Antibody recognition of a DUF669 domain-containing protein

This site on a DUF669 domain-containing protein from Bacillales mixes lysine, arginine and acidic residues with aromatic rings, spread over strands, loops and a helical segment. A binder must compensate the charged groups it removes from water while also fitting against the rings.

Target sequence: MAIKLNLNQEVKEAPQQIKAGEYEVTATNFDTKVVGDKNVISFEYEIRDDVEQEFQGRKIFQDDFFCTEKALWKIENASIAAGFTEEESEFEKYTEWAKAFLNKKLRLVVKYEEANNGKEYLRVKYYNKSRVAPPAPVDIDESELPF

Starting antibody Fv: VH: EVQLVQSGAEVKKPGASVKVSCKASGYSFDDGFMYWVRQAPGQGLEWIGEIYTNSGGTNFNEKFKSRATLTVDTSTSTAYLELSSLRSEDTAVYYCARWEDFDYWGQGTLVTVSS VL: DIQMTQSPSSLSASVGDRVTITCKASQNVVSVLAWFQQKPGKAPKGLIRSASTLDSGVPSRFSGSGSGTDFTLTISSLQPEDFATYYCQQDLLTPDTFGQGTKVEIK

The two are predicted to dock like this:
Amino acid sequence: MAIKLNLNQEVKEAPQQIKAGEYEVTATNFDTKVVGDKNVISFEYEIRDDVEQEFQGRKIFQDDFFCTEKALWKIENASIAAGFTEEESEFEKYTEWAKAFLNKKLRLVVKYEEANNGKEYLRVKYYNKSRVAPPAPVDIDESELPF
Amino acid sequence: EVQLVQSGAEVKKPGASVKVSCKASGYSFDDGFMYWVRQAPGQGLEWIGEIYTNSGGTNFNEKFKSRATLTVDTSTSTAYLELSSLRSEDTAVYYCARWEDFDYWGQGTLVTVSS
Amino acid sequence: DIQMTQSPSSLSASVGDRVTITCKASQNVVSVLAWFQQKPGKAPKGLIRSASTLDSGVPSRFSGSGSGTDFTLTISSLQPEDFATYYCQQDLLTPDTFGQGTKVEIK
Repeated sequence: MAIKLNLNQEVKEAPQQIKAGEYEVTATNFDTKVVGDKNVISFEYEIRDDVEQEFQGRKIFQDDFFCTEKALWKIENASIAAGFTEEESEFEKYTEWAKAFLNKKLRLVVKYEEANNGKEYLRVKYYNKSRVAPPAPVDIDESELPF
Repeated sequence: EVQLVQSGAEVKKPGASVKVSCKASGYSFDDGFMYWVRQAPGQGLEWIGEIYTNSGGTNFNEKFKSRATLTVDTSTSTAYLELSSLRSEDTAVYYCARWEDFDYWGQGTLVTVSS
Repeated sequence: DIQMTQSPSSLSASVGDRVTITCKASQNVVSVLAWFQQKPGKAPKGLIRSASTLDSGVPSRFSGSGSGTDFTLTISSLQPEDFATYYCQQDLLTPDTFGQGTKVEIK
């Protein structure tokens, strides 16, 4: 079978990398994992498409929250930024916190780090309150979470 | 309480290396950034680099990248800065710091480079 | 590299004065701008992150504003303990860079 190439077009550009910056996001998903002997909740965010900003709809992956008392500072920062109330300040399990954080809206500062293998990874650096009026709350019923 | 405790002052000759330690306590060391900043006498602050303590991933000021190494030992909650090929202009106080969610700085380590 | 230019380089002020320090970035840093205070012989101390967020334990007389390239630190009523050197810093783009400092002196 012969092939026919269209050589009269510009070379297609690769998708532009998400730039380091500040973005309005939704916390859209999480997974649980074990690193060493510690439980970790790993969040994923989506750059909101209902806010005027670059990279709408793109994902920010692997924001890890260690489930230990010494690492609560990160959970606290994310919760304050997400607008948690005093009624949302106690949880029996870390995964109950994660369920409460799911679908929250906040403003992230993200920055690249170079790993030992030479690849760059986008990391969440700061959690800030959203500057956009909150939409109506969305209920999530996840009746069974691993921890 | 959070503490960052640095190793003691060093006197070095040009061309030598120095390794400054920064021992952390009172928080989870293995998730976050450790920053290294120096201040020459009478001068402002100069960022050397940073290390993400979970992965060992780094960013450097290009000025130092060929001479500086940042490492961590998570078993002792200690970060290290090693600077090689020292020159007299490397005389400075070297700080480790953490500032993302709460502001903590080591007490500083004076490194003097003189012939 | 992003240049951070502070104005003024130094100022003299009295207790109770309103003090304003500006910081200009050579390119857009969005809101990723911090302010630090340093007293002689001491490590720097963080005051403000993300342009306007006060660090824990920082008195409310300190405030920060701005985004993009133009930022301001304000001390609404200067106190004796506020005589120090102040630095702005961006840590969005590598390399992280500090302003040259603003020395706030008595009188």

All structures and binding effects described here are inferred by computation, not observed. Binder residues are marked HC (heavy chain) or LC (light chain) and numbered sequentially along each chain; unmarked residues belong to the target. Each candidate is compared with the baseline, the best design up to that point.

1. Under HC Asp30Ser, HC Thr58Ile and LC Asp91Met, predicted affinity falls steeply. No reliable binding geometry emerges, so only the old contacts offer clues. LC Asp91, in CDR-L3, forms a salt bridge with Lys125 and a hydrogen bond to Tyr126, which methionine is ill equipped to replace. HC Thr58 binds Glu114 through its backbone, and HC Asp30 only grazes the target. The starting design remains the baseline.

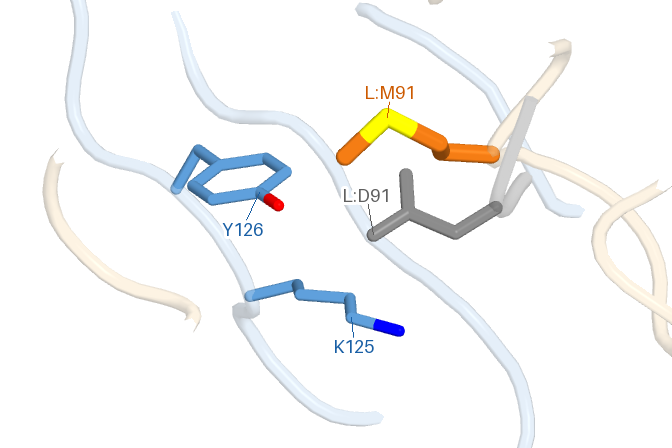
LC Asp91Met beside Lys125 and Tyr126, with the old side chain gray, the new one orange and target residues blue. Here and below, any dashes link polar atoms that lie close in one sampled model; the text follows the consensus of the predictions, so the two can differ.

2. HC Asp101Asn, LC Arg49Leu and LC Asp91Ala are predicted to make a far looser binder, again without a dependable model of the complex. Leucine cannot supply the hydrogen bond from framework LC Arg49 to Asn128, and alanine offers Lys125 no countercharge. HC Asp101 has only marginal contact with Trp73 and Asn77 to lose. The baseline stands.

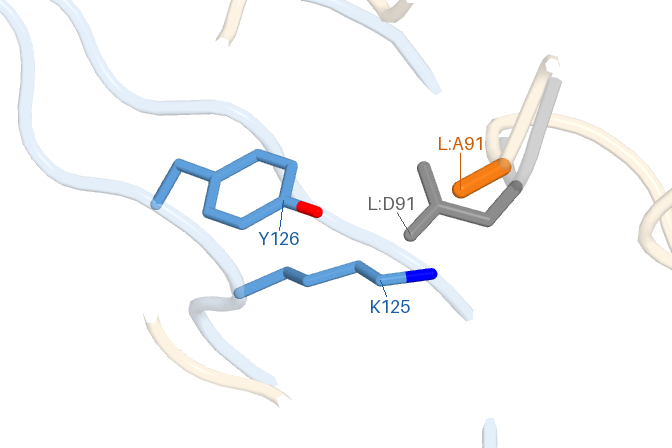
LC Asp91Ala with Lys125 and Tyr126.

3. The candidate carrying HC Arg98Ile and LC Val30Asn registers no clear change in predicted affinity and is set aside. HC Ile98 gives up the arginine's packing against Trp73, while LC Asn30 rests against Glu22 as valine does. LC Ser31 loses its hydrogen bond to Glu22, but HC Asp30, HC Asp31 and HC Asp101 gain packing that may compensate.

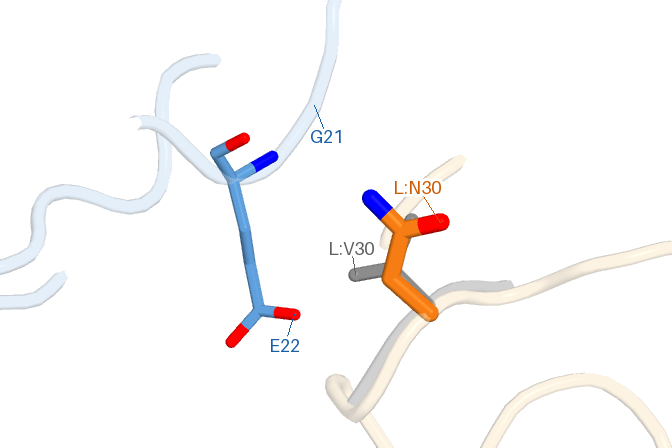
LC Val30Asn with Gly21 and Glu22.

4. The expected effect of LC Ser31Thr, LC Val32Thr and LC Arg49Glu is strongly detrimental, and the binder cannot be placed with confidence. In the baseline, which is retained, LC Ser31 hydrogen-bonds to Glu22 and LC Val32 packs against Val109. The substitutions add bulk to the first contact, add polarity to the second, and reverse the charge beside Asn128. Any of these could be responsible.

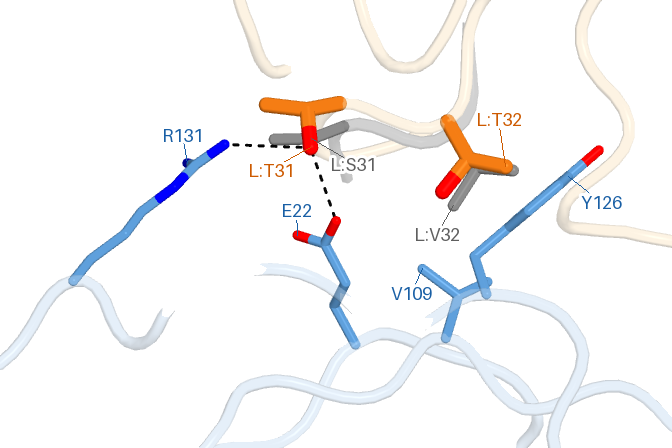
LC Ser31Thr and LC Val32Thr with Glu22, Val109, Tyr126 and Arg131.

5. With HC Asp31Asn, HC Tyr35Arg and LC Ser50Arg, the candidate is expected to bind about as well as the baseline, which it does not replace. HC Asn31, whose amide can donate a hydrogen bond, engages the backbone of Asp64. LC Arg50 keeps the bond to Asn128 and adds packing on Tyr126. HC Arg35, however, trades a hydrogen bond to Lys125 for one to Tyr126 and brings positive charge close to that lysine. Gains and repulsion may cancel.

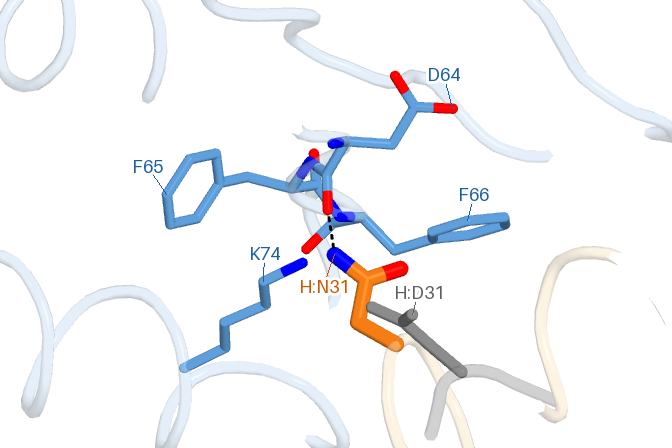
HC Asp31Asn with Asp64, Phe65, Phe66 and Lys74.

6. HC Phe33Tyr with LC Asp91Ser: modelled as a much poorer binder than the baseline, which stays. The former adds a hydroxyl to a ring that just brushes Glu113 and Arg123. The latter preserves hydrogen-bonding capacity but removes the charge facing Lys125. Loss of that salt bridge is a plausible cause, although no trustworthy complex is available to inspect.

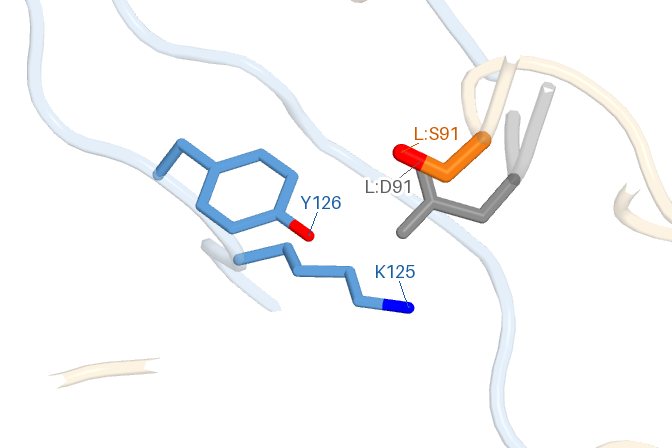
LC Asp91Ser with Lys125 and Tyr126.

7. Under HC Trp99Met, HC Glu100Phe and LC Asp91Tyr, computed affinity drops sharply, and the position of the binder becomes uncertain. All three original residues lie by Tyr126, with HC Trp99 in only slight contact. Exchanging two carboxylates for aromatic rings may crowd this region and leave Lys125 poorly compensated. The baseline is unchanged.

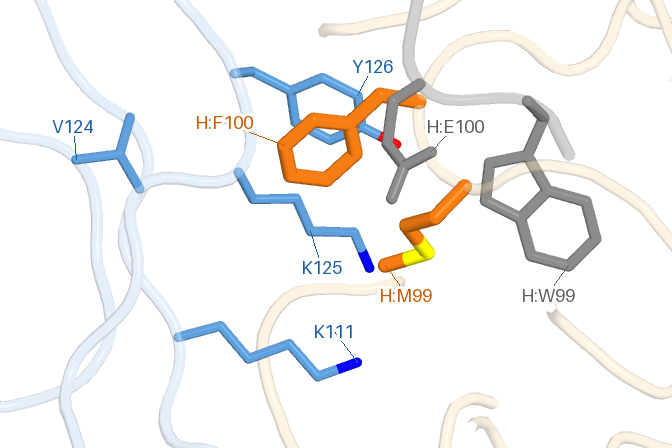
HC Glu100Phe and HC Trp99Met, laid onto the earlier design's pose, with Lys111, Val124, Lys125 and Tyr126.

8. HC Ser28Gly, HC Asp31Asn and HC Asp101Ile are predicted to make a tighter binder. In CDR-H3, HC Ile101 packs against Trp73 and Asn77, which aspartate scarcely reaches; a nonpolar side chain plausibly suits the indole better. In CDR-H1, HC Asn31 bonds to the Asp64 backbone while staying against Phe66. HC Gly28 relinquishes the serine's contacts with Lys70 and Ala71, but HC Asp30 now packs there, and HC Tyr27 meets Trp73. The three substitutions share the credit and enter the new baseline.

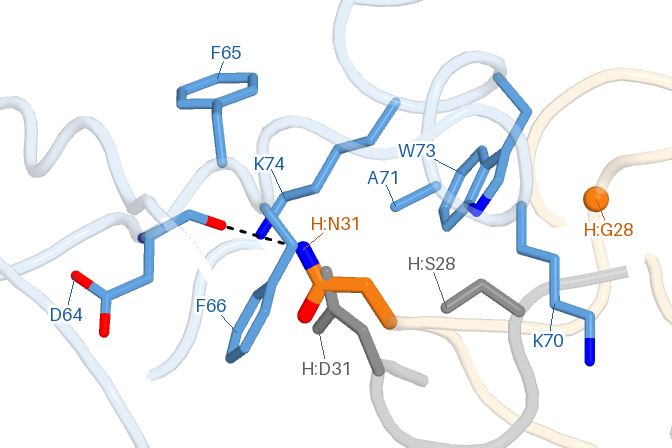
HC Asp31Asn and HC Ser28Gly with Asp64, Phe65, Phe66, Lys70, Ala71, Trp73 and Lys74.

9. The candidate with LC Ser50Lys and LC Asp91Leu registers lower predicted affinity and is dropped. LC Lys50, in CDR-L2, keeps the Asn128 hydrogen bond and adds contacts with Tyr126 and the Tyr127 backbone. LC Leu91 loses both the Lys125 salt bridge and the Tyr126 hydrogen bond, and heavy-chain packing against Arg123 and Lys125 also lapses. The added contacts apparently cannot offset these losses.

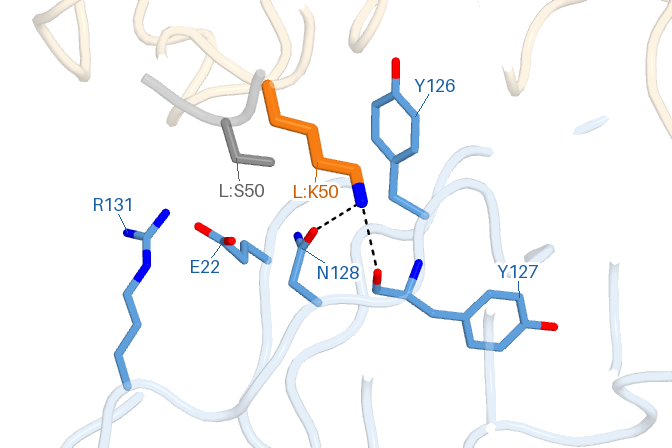
LC Ser50Lys with Glu22, Tyr126, Tyr127, Asn128 and Arg131.

10. No appreciable effect on affinity is expected from HC Asn54Thr and LC Ser50Leu. HC Thr54, in CDR-H2, turns a glancing contact with Phe66 into packing. LC Leu50 exchanges hydrogen bonds to Asn128 and Arg131 for packing on Tyr126. Polar and nonpolar contacts seem to trade about evenly, and the baseline is kept.

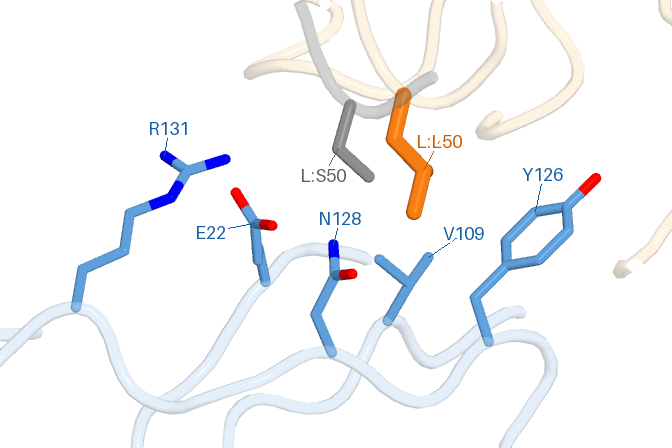
LC Ser50Leu with Glu22, Val109, Tyr126, Asn128 and Arg131.

11. With HC Gly28Thr and LC Asp91Ser, the candidate is predicted to bind worse than the baseline and is discarded. HC Thr28 engages Lys70, Ala71 and Trp73, but HC Asp30 loses its contacts with those same residues. LC Ser91 still hydrogen-bonds to Tyr126 and, through its backbone, to Lys125. LC Asp96 now forms a salt bridge with that lysine, yet the result suggests that this may not replace a carboxylate at LC 91.

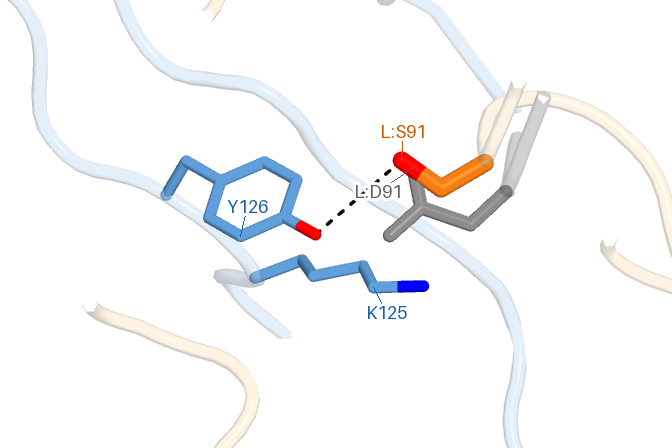
LC Asp91Ser with Lys125 and Tyr126.

12. HC Phe33Trp with LC Val30Phe: modelled as a better binder than the baseline. HC Trp33 keeps the packing on Glu113 and Arg123 and extends it to Lys125. LC Phe30, in CDR-L1, covers Gly21 and Glu22, where valine makes little contact. Larger rings plausibly help by lying over the nonpolar portions of these residues without adding charge. Both substitutions are carried forward, their separate contributions unknown.

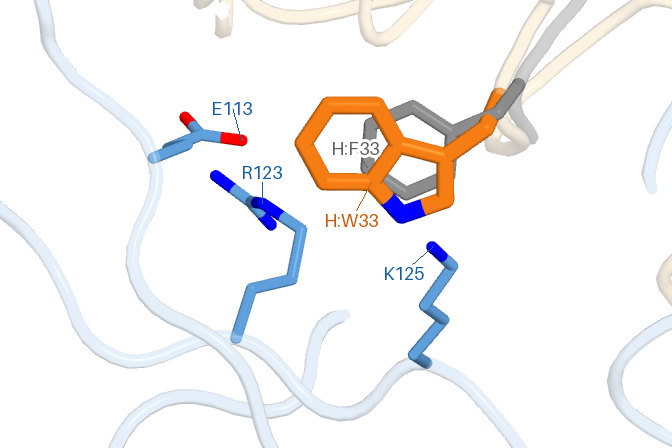
HC Phe33Trp with Glu113, Arg123 and Lys125.

13. Under HC Gly28Ser, HC Asn31Asp and HC Glu100Asp, predicted affinity moves downward. HC Ser28 recovers Lys70 and Ala71, while HC Asp30 leaves them for a salt bridge with Lys38. HC Asp31 pairs with Lys74 but forfeits the Asp64 backbone bond and Phe66 packing. The shorter HC Asp100 no longer packs on Trp73 or Tyr126. The new salt bridges seem insufficient recompense, and the baseline holds.

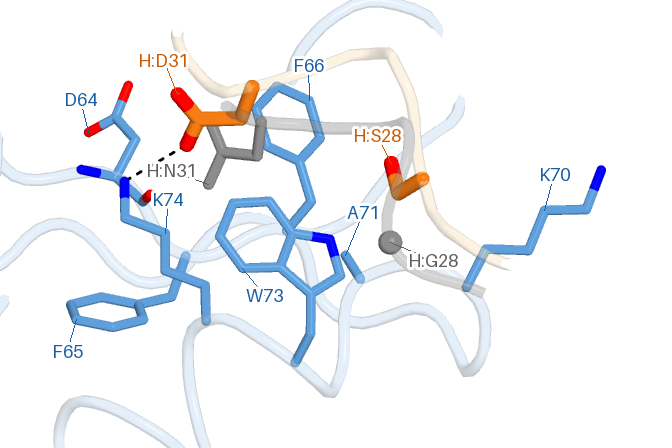
HC Asn31Asp and HC Gly28Ser with Asp64, Phe65, Phe66, Lys70, Ala71, Trp73 and Lys74.

14. HC Phe29Leu and HC Trp99Phe are expected to yield a tighter binder. The smaller HC Phe99 packs against Tyr126, which tryptophan only skims, suggesting a better fit. HC Leu29 has no persistent target contact, so any contribution is presumably indirect. HC Asp30 shifts from Lys70 and Ala71 to Phe66, and HC Trp33 gains a hydrogen bond to the Val124 backbone. Both substitutions are retained.

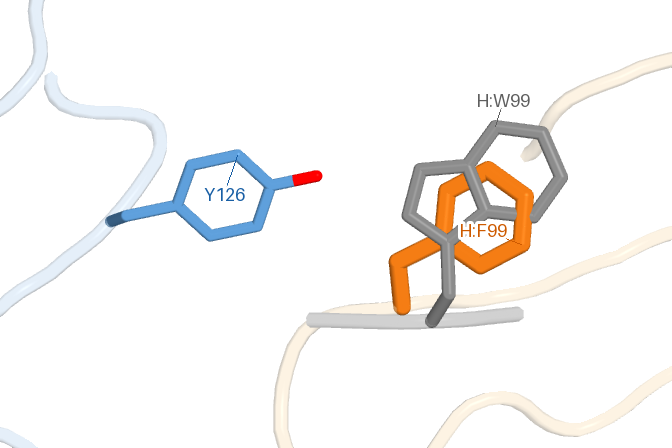
HC Trp99Phe with Tyr126.

This last candidate is the best overall, with a confidently modelled interface and far stronger predicted binding than the starting design. It carries HC Ser28Gly, HC Phe29Leu, HC Asp31Asn, HC Phe33Trp, HC Trp99Phe, HC Asp101Ile and LC Val30Phe.

Final sequence: VH: EVQLVQSGAEVKKPGASVKVSCKASGYGLDNGWMYWVRQAPGQGLEWIGEIYTNSGGTNFNEKFKSRATLTVDTSTSTAYLELSSLRSEDTAVYYCARFEIFDYWGQGTLVTVSS VL: DIQMTQSPSSLSASVGDRVTITCKASQNVFSVLAWFQQKPGKAPKGLIRSASTLDSGVPSRFSGSGSGTDFTLTISSLQPEDFATYYCQQDLLTPDTFGQGTKVEIK

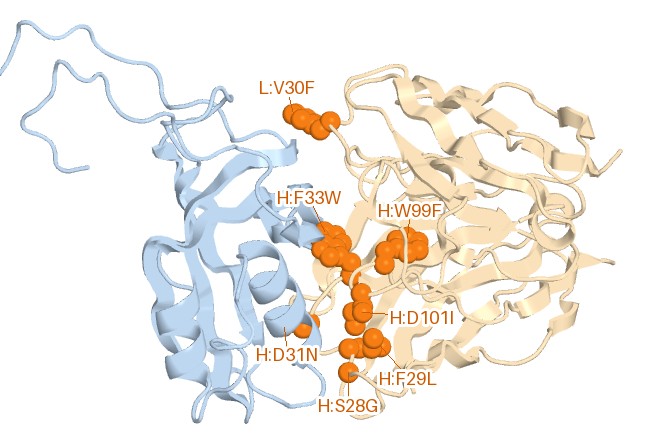
The final complex, with the target pale blue, the binder pale orange and side chains that differ from the start as orange spheres.

The predictions favor acidic partners for Lys125 and Lys111, supplied by LC Asp91, LC Asp96 and HC Glu50. LC Asp91 has the strongest case: every candidate replacing it fares worse, although each also carries other substitutions.

Around these charges, the predictions favor fitted packing: tryptophan at HC 33 against Glu113, Arg123 and Lys125, phenylalanine at HC 99 against Tyr126, isoleucine at HC 101 against Trp73, and phenylalanine at LC 30 over Gly21 and Glu22. The preferred CDR-H1 has glycine at HC 28 and an amide at HC 31 for the Asp64 backbone, while LC 50 appears tolerant. These preferences all come from combined substitutions. The changes to avoid are removing the LC 91 carboxylate and, more tentatively, replacing LC Arg49, shortening HC Glu100 or placing positive charge beside Lys125.